Working through a nanobody interface with a RelE/StbE toxin

The target is a RelE/StbE family addiction module toxin from Pseudomonadota, or possibly one domain of it: MNLRYTPQARSDLAEIHDYIAQENPAAARRVVQLVRDSAKALPDNPLVGRPGRVPGTRELAIGRFPFVLAYRVSSDEVQILSVIHTARAWPESF

The starting binder is a nanobody: QVQLVESGGGLVQAGGSLRLSCAASGSLLFLYNVGWYRQAPGKQRELVAAIMADGTTKYADSVKGRFTLSRDNAKNTVYLQMNSLKPEDTAVYYCNVKGRESYWGQGTQVTVSS

Predicted starting complex, target first:
């Protein structure tokens, strides 16, 4: 099974890297590597992520960081669709 | 997975000051919105202060002007400076972050005597 990144997923990863690197360049490299390593494992275990919010997609949590990989599985490939920052919904009231 | 440890609580006289710390491991605090909650005996837990990932701070009306949030990204720590403390501020103080899951510290007791 092949692994492919969409242009959106590549852009997402670059944006996440740049965001973290403003505060901690070493952590930025570590997070990017963790994303790549997580994605690289998907062809061997394509159903490990949860069903995604978009029908036909799946989401894999990225370690202890507030990111998920959104991906799609076809017969021939795993396609990484986006990398999503998940820590946005709080606080609800003030 | 994300572990939060509060510290800096204690007993202080009214009008005094304390600085609470919320230190994190297992993730980077600046990626989250971070909240300080407090709960007095017999009362509901209430949000008193929050620092957003972008650095914006928000405060409950009851603490505005007395409490100040700050963040040290190198130490992966958020601070709550509490000045002009009142007996009504007596509570267990908790820090909290939310991602896909909610993470809470164990709490630190603040007691303000008159």
């Amino acid at each position: 099974m092949n692994l492919r990144y969409t242009p959106q997923a590549r852009s997402d990863l670059a944006e996440i890297h740049d965001y973290i690197a403003q505060e901690n360049p070493a952590a930025a490299r570590r997070v990017v590597q963790l994303v790549r390593d997580s994605a690289k494992a998907l062809p061997d275990n394509p159903l490990v992520g949860r069903p995604g919010r978009v029908p036909g997609t799946r989401e894999l949590a990225i370690g202890r960081f507030p990111f998920v990989l959104a991906y799609r599985v076809s017969s021939d490939e795993v396609q990484i669709l986006s990398v999503i920052h998940t820590a946005r919904a709080w606080p609800e009231s003030f | 997975q994300v572990q939060l440890v509060e510290s800096g609580g204690g007993l202080v006289q009214a009008g005094g000051s304390l600085r609470l710390s919320c230190a994190a491991s297992g993730s980077l605090l600046f990626l989250y919105n971070v909240g300080w909650y407090r709960q007095a005996p017999g009362k509901q837990r209430e949000l008193v202060a929050a620092i957003m990932a972008d650095g914006t701070t928000k405060y409950a009306d009851s603490v505005k002007g007395r409490f100040t949030l700050s963040r040290d990204n190198a130490k992966n720590t958020v601070y709550l400076q509490m000045n002009s403390l009142k007996p009504e501020d007596t509570a267990v103080y908790y820090c909290n972050v939310k991602g896909r899951e909610s993470y809470w510290g164990q709490g630190t007791q603040v007691t303000v005597s008159s």

Residues are numbered sequentially along each chain, not by an antibody scheme. The site spans the target's helical Tyr19, Ile20 and Glu23, its Arg64 to Val68 stretch with Arg50 nearby, and its tail from His85 to Phe94. The nanobody's CDR1 covers the helix and the Arg64 stretch, while CDR2 and neighbouring framework residues meet the tail.

All structures and binding outcomes here come from computation, and none has been measured. Each variant is built on and compared with the reference, the best design so far.

Problem. What does threonine in place of the binder's Gly99, in CDR3, do?

Solution. Predicted affinity is about the same, and the reference stays. Glycine only grazes the target's Thr86 and Ala87, whereas threonine rests against its Pro66, a contact that seems to add little.

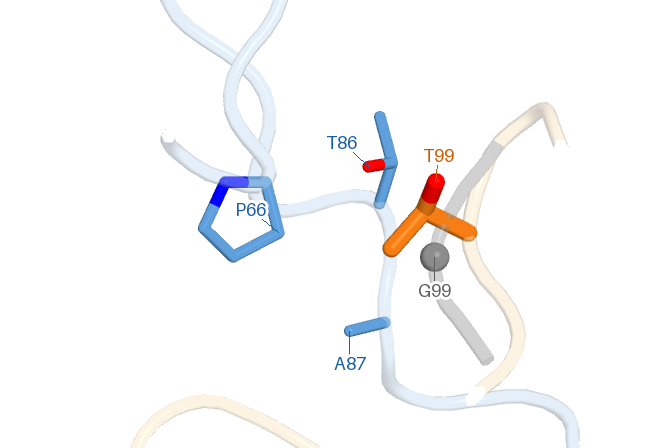
Threonine in place of Gly99 near target Pro66, Thr86 and Ala87, with the old side chain gray, the new one orange and target residues blue. These views use one predicted model apiece and draw its polar contacts as dashes; only those that persist from model to model count as bonds in the text.

Problem. How does tyrosine in place of Ala53, in the binder's CDR2, fare?

Solution. It is expected to help, and the change is kept. Alanine hardly reaches the target's Tyr19. Tyrosine makes a backbone hydrogen bond to that residue and lies against the target's His85 and Arg88. The ring probably covers surface that a methyl group cannot, outweighing a lost contact between binder Tyr32 and target Ala87.

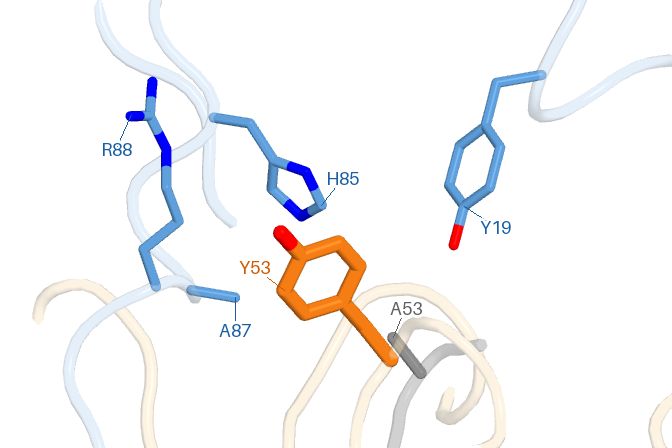
Tyrosine in place of Ala53, with target Tyr19, His85, Ala87 and Arg88.

Problem. What follows from tryptophan in place of the binder's Phe30, in CDR1?

Solution. Predicted affinity is higher, making this the reference. Both rings sit against the target's Tyr19, Ile20 and Glu23, though the backbone hydrogen bond to Tyr19 disappears. The gain may come from broader coverage or from shifts elsewhere, including a new hydrogen bond from binder Tyr37 to target Glu92.

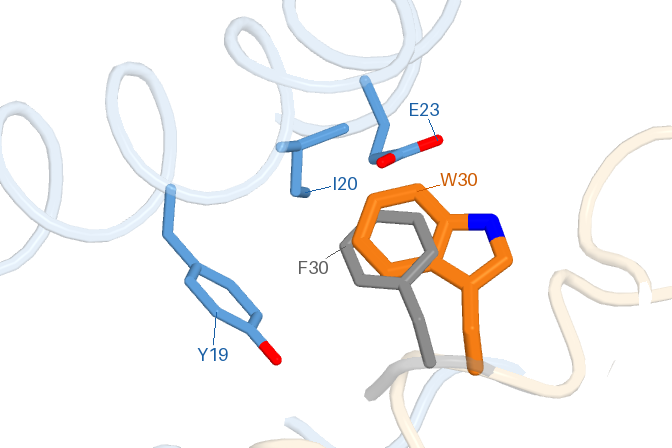
Tryptophan in place of Phe30, with target Tyr19, Ile20 and Glu23.

Problem. What about tyrosine in place of Arg100, in the binder's CDR3?

Solution. This is predicted to strengthen binding greatly and is carried forward. Arginine holds a positive charge close to the target's Arg50. Tyrosine keeps the contacts with target Arg50, Ala61 and Val68, reaches Trp90 and hydrogen bonds to Glu59. Exchanging charge repulsion for a neutral ring is the likely benefit, although binder Tyr37 loses its new hydrogen bond.

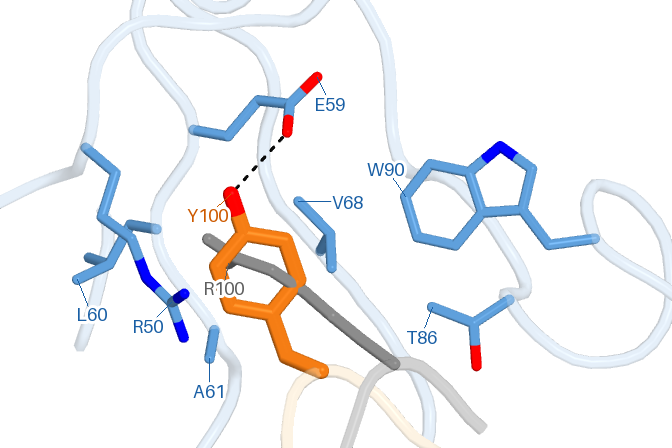
Tyrosine in place of Arg100, with target Arg50, Glu59, Ala61, Val68 and Trp90.

Problem. What happens when the binder takes lysine in place of Ser27 (CDR1), serine in place of Lys58 (CDR2) and isoleucine in place of Gly99 together?

Solution. The combination is expected to hurt badly and is dropped. In the reference, Ser27 hydrogen bonds to the backbone of target Arg64, Lys58 leans on target Phe94, and Gly99 skims target Pro66 and Thr86. The variant cannot be placed reliably on the target, so its contacts are unknown and no single change can be blamed.

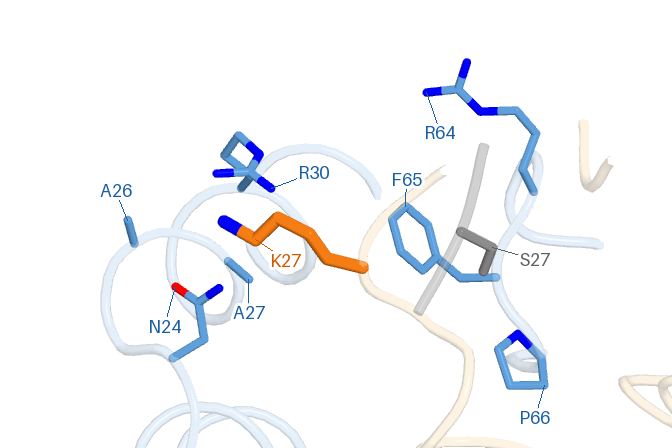
Lysine in place of Ser27, laid onto the earlier design's pose near target Arg64, Phe65 and Pro66.

Problem. How does phenylalanine in place of the binder's Tyr32, in CDR1, compare?

Solution. Predicted affinity hardly moves, so tyrosine stays. The hydrogen bond to the backbone of target Arg64 goes, but the ring remains on target Pro66 and also meets Phe65. The hydroxyl appears dispensable.

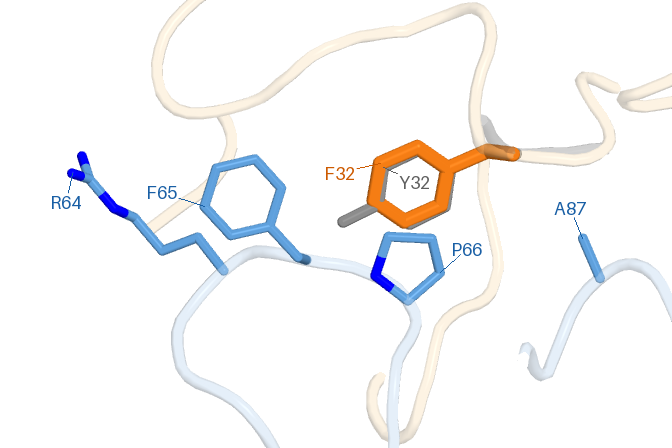
Phenylalanine in place of Tyr32, with target Arg64, Phe65 and Pro66.

Problem. What is the effect of leucine in place of the binder's Lys58?

Solution. Predicted affinity is much lower, and lysine is retained. Both side chains touch the target's Phe94, so local contacts do not explain the drop. Farther off, binder Tyr100 loses its hydrogen bond to target Glu59 and binder Glu101 loses its salt bridge with target Arg50, suggesting a wider shift.

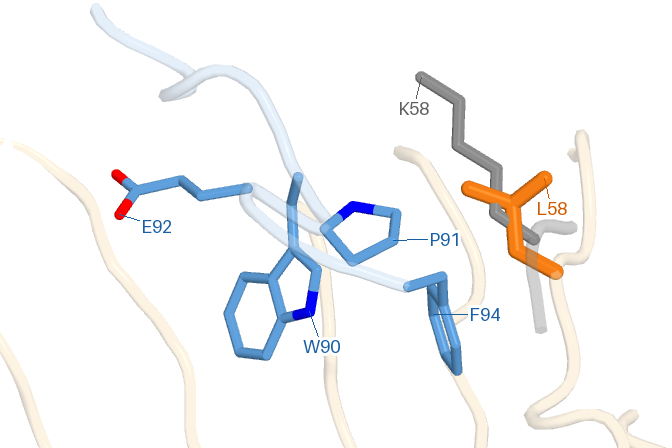
Leucine in place of Lys58, with target Trp90, Pro91, Glu92 and Phe94.

Problem. How does the binder fare with tyrosine in place of Gly26 and phenylalanine in place of Leu28, both in CDR1, plus methionine in place of Tyr59 in CDR2?

Solution. The set is predicted to weaken binding sharply and is discarded. Tyr26 engages target Arg64, which glycine only brushes, and Phe28 adds target Ala27 to leucine's contact with Phe65. However, binder Val2 and Ser27 lose their hold on Arg64, and Met59 gives up a faint contact with target Phe94. Crowding around Arg64 is plausible, but the changes cannot be separated.

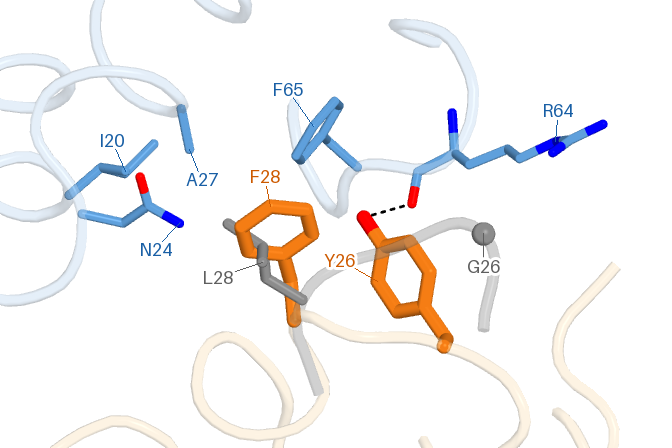
Tyrosine in place of Gly26 and phenylalanine in place of Leu28, with target Ala27, Arg64 and Phe65.

Problem. What does methionine in place of the binder's Gly99 do?

Solution. It is expected to hurt considerably, so glycine remains. Methionine presses on the target's Pro66, which glycine scarcely meets, but binder Glu101 loses its salt bridge with target Arg50. Since threonine is tolerated, the longer side chain may be displacing CDR3.

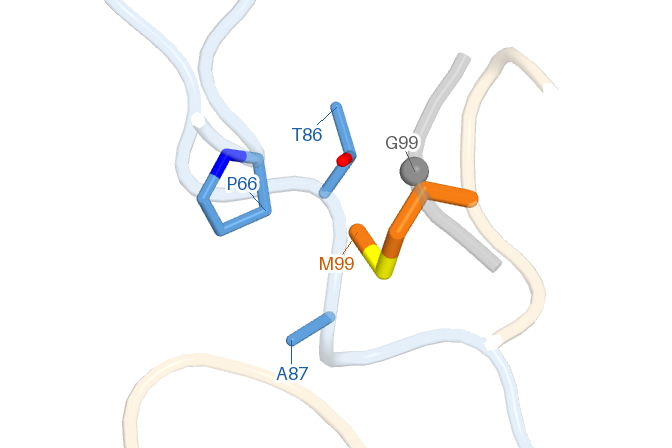
Methionine in place of Gly99, with target Pro66, Thr86 and Ala87.

Problem. What results from phenylalanine in place of each of the binder's Trp30, Tyr32 and Ala50, the last in CDR2?

Solution. Predicted affinity is higher, and all three changes enter the reference. Phe30 keeps tryptophan's contacts on the target helix, and Phe32 stays on target Pro66 without the hydrogen bond to Arg64. Where alanine just brushes target Phe94, Phe50 lies against Glu92, Ser93 and Phe94. Binder Asn73 also regains its hydrogen bond to target Glu23. Better coverage of the tail is a plausible cause, but no variant isolates it.

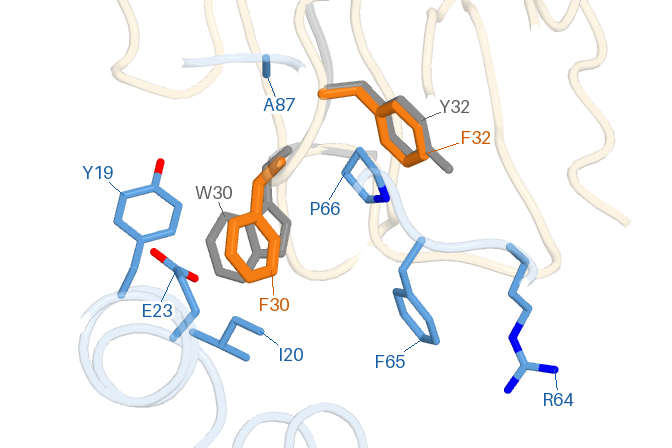
Phenylalanine in place of Trp30 and Tyr32, with target Tyr19, Ile20, Glu23, Arg64 and Pro66.

Problem. How does tryptophan in place of the binder's Tyr100 compare?

Solution. Predicted binding is essentially unchanged, and tyrosine stays. Tryptophan covers the same target residues, Arg50, Glu59, Ala61 and Val68, without hydrogen bonding to Glu59. A neutral ring seems to matter more than that bond, though a new hydrogen bond from binder Asn33 to the backbone of target Trp90 may compensate.

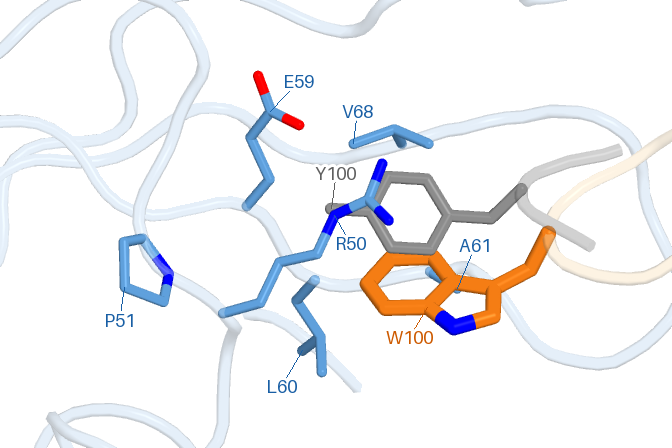
Tryptophan in place of Tyr100, with target Arg50, Glu59, Ala61 and Val68.

Problem. What about tyrosine in place of the binder's Phe50?

Solution. Predicted affinity is lower, so phenylalanine is kept. Tyrosine still meets the target's Phe94 but trades Glu92 and Ser93 for Trp90. The added hydroxyl may not fit, altering how the tail lies against the ring.

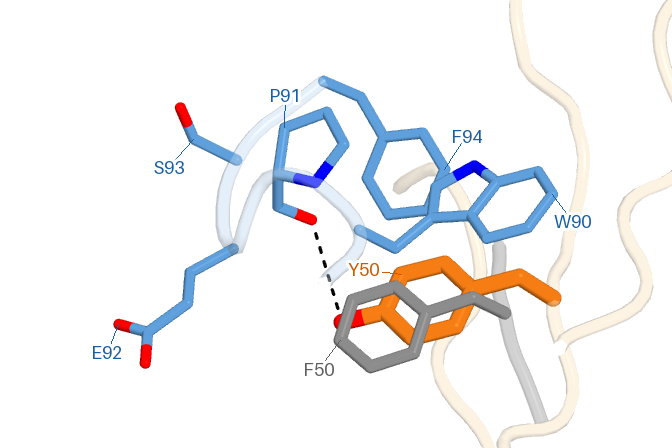
Tyrosine in place of Phe50, with target Trp90, Glu92, Ser93 and Phe94.

Problem. What follows from isoleucine in place of Asn33, in the binder's CDR1?

Solution. It is predicted to weaken binding greatly and is not kept. Asparagine hydrogen bonds to the backbone of target Ala87 and touches Glu92. Isoleucine has no polar group for that bond and only rests on Ala87. Binder Phe50 also loses target Glu92 and Ser93, and binder Met52 loses target Pro91, so asparagine may help position the tail.

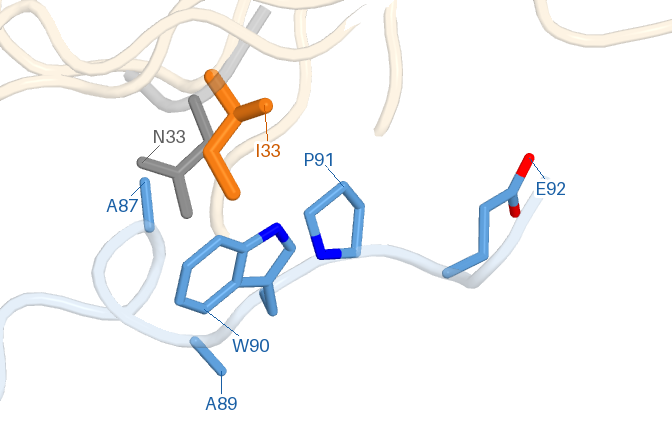
Isoleucine in place of Asn33, with target Ala87, Trp90, Pro91 and Glu92.

Problem. What happens with valine in place of the binder's Phe30, tyrosine in place of Asp54 (CDR2) and tryptophan in place of Glu101 (CDR3)?

Solution. Predicted affinity is far lower, and the reference stands. No dependable binding arrangement emerges. The changes remove a ring from the target helix, enlarge a residue at the edge of target Tyr19 and take away the salt bridge partner of target Arg50. Any of these could contribute.

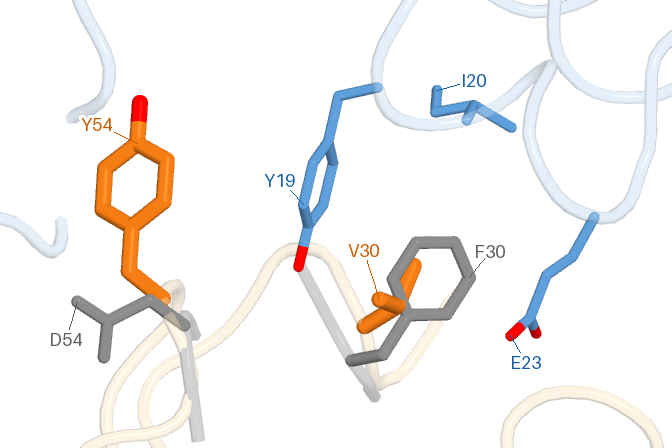
Valine in place of Phe30 and tyrosine in place of Asp54, with target Tyr19, Ile20 and Glu23.

Problem. What is the effect of lysine in place of the binder's Phe32?

Solution. The change is expected to hurt severely and is dropped. Phenylalanine sits on the target's Pro66, whereas the lysine variant has no trustworthy modelled position. Aromatic rings pair well with proline, and a flexible, charged chain near target Arg64 is probably a poor substitute.

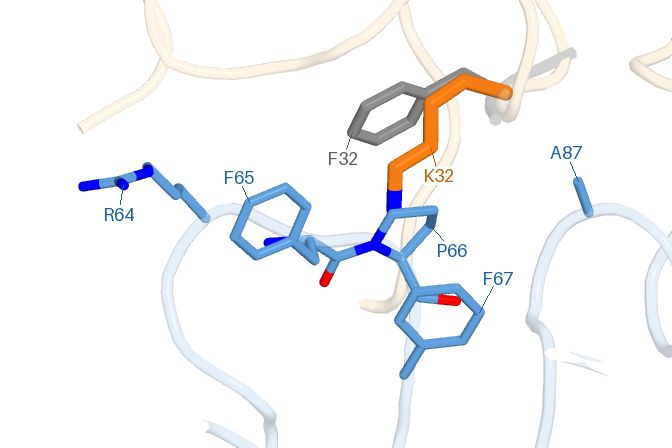
Lysine in place of Phe32, laid onto the earlier design's pose near target Arg64, Phe65 and Pro66.

Problem. How does the binder fare with tryptophan in place of Leu31 (CDR1), tyrosine in place of Phe32 and lysine in place of Tyr53?

Solution. Together they are predicted to weaken binding greatly, and none is kept. How this variant would sit is uncertain. In the reference, Leu31 nestles among target Tyr19, Ile20, Phe65, Pro66 and Phe67, where tryptophan may be too large. Lys53 would bring positive charge near target Arg88, where tyrosine lies. Tyrosine at 32 is tolerated in earlier designs, making it the least likely cause.

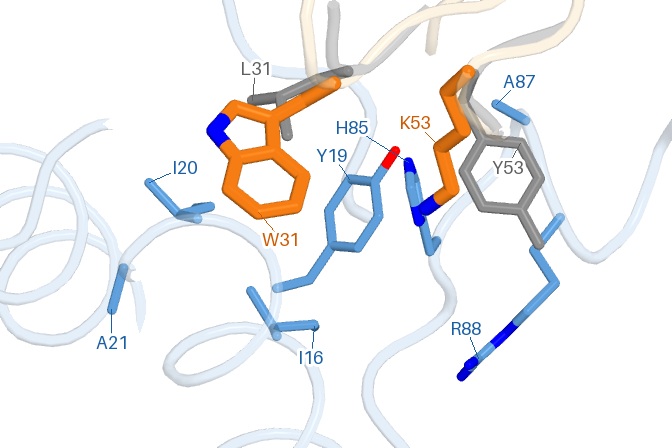
Tryptophan in place of Leu31 and lysine in place of Tyr53, laid onto the earlier design's pose near target Tyr19, Ile20, His85 and Arg88.

Problem. What does valine in place of the binder's Asn33 do?

Solution. Predicted affinity is much lower, and asparagine stays. Like isoleucine, valine touches target Ala87 without the hydrogen bond, and binder Phe50 and Met52 lose the same tail contacts. That the smaller residue does no better points to lost polarity or shared branching near the backbone, more than to size.

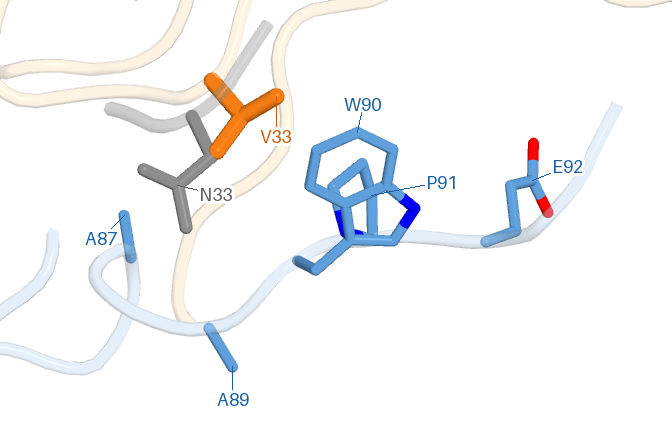
Valine in place of Asn33, with target Ala87, Trp90, Pro91 and Glu92.

The best design overall is the standing reference: QVQLVESGGGLVQAGGSLRLSCAASGSLLFLFNVGWYRQAPGKQRELVAFIMYDGTTKYADSVKGRFTLSRDNAKNTVYLQMNSLKPEDTAVYYCNVKGYESYWGQGTQVTVSS

It carries phenylalanine in place of Tyr32 and Ala50, and tyrosine in place of Ala53 and Arg100, with position 30 back at phenylalanine. Its predicted affinity is far higher than the starting binder's, and its interface is modelled with confidence.

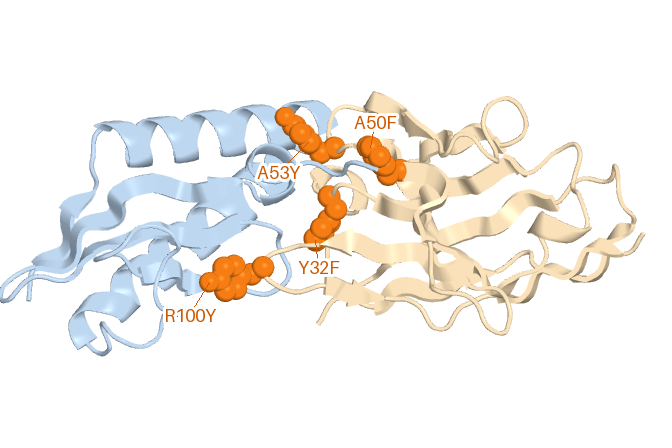
The final complex, with the target pale blue, the binder pale orange and side chains that differ from the start as orange spheres.

The predictions favor uncharged rings at several binder positions: tyrosine or tryptophan at 100 beside target Arg50, tyrosine at 53 against target His85 and Arg88, and phenylalanine or tyrosine at 32 on target Pro66. Phenylalanine is preferred to tyrosine at 50 along the tail, and either phenylalanine or tryptophan serves at 30 on the helix. Among these rings, the favored design keeps Leu31 in its hydrophobic hollow, Asn33 bonded to the target backbone, Lys58 against target Phe94, and salt bridges from binder Glu101 to target Arg50 and from binder Lys98 to target Glu92. The predictions argue against arginine at 100, lysine at 32, branched hydrophobic residues at 33, leucine at 58, and a long side chain at 99, where glycine suffices.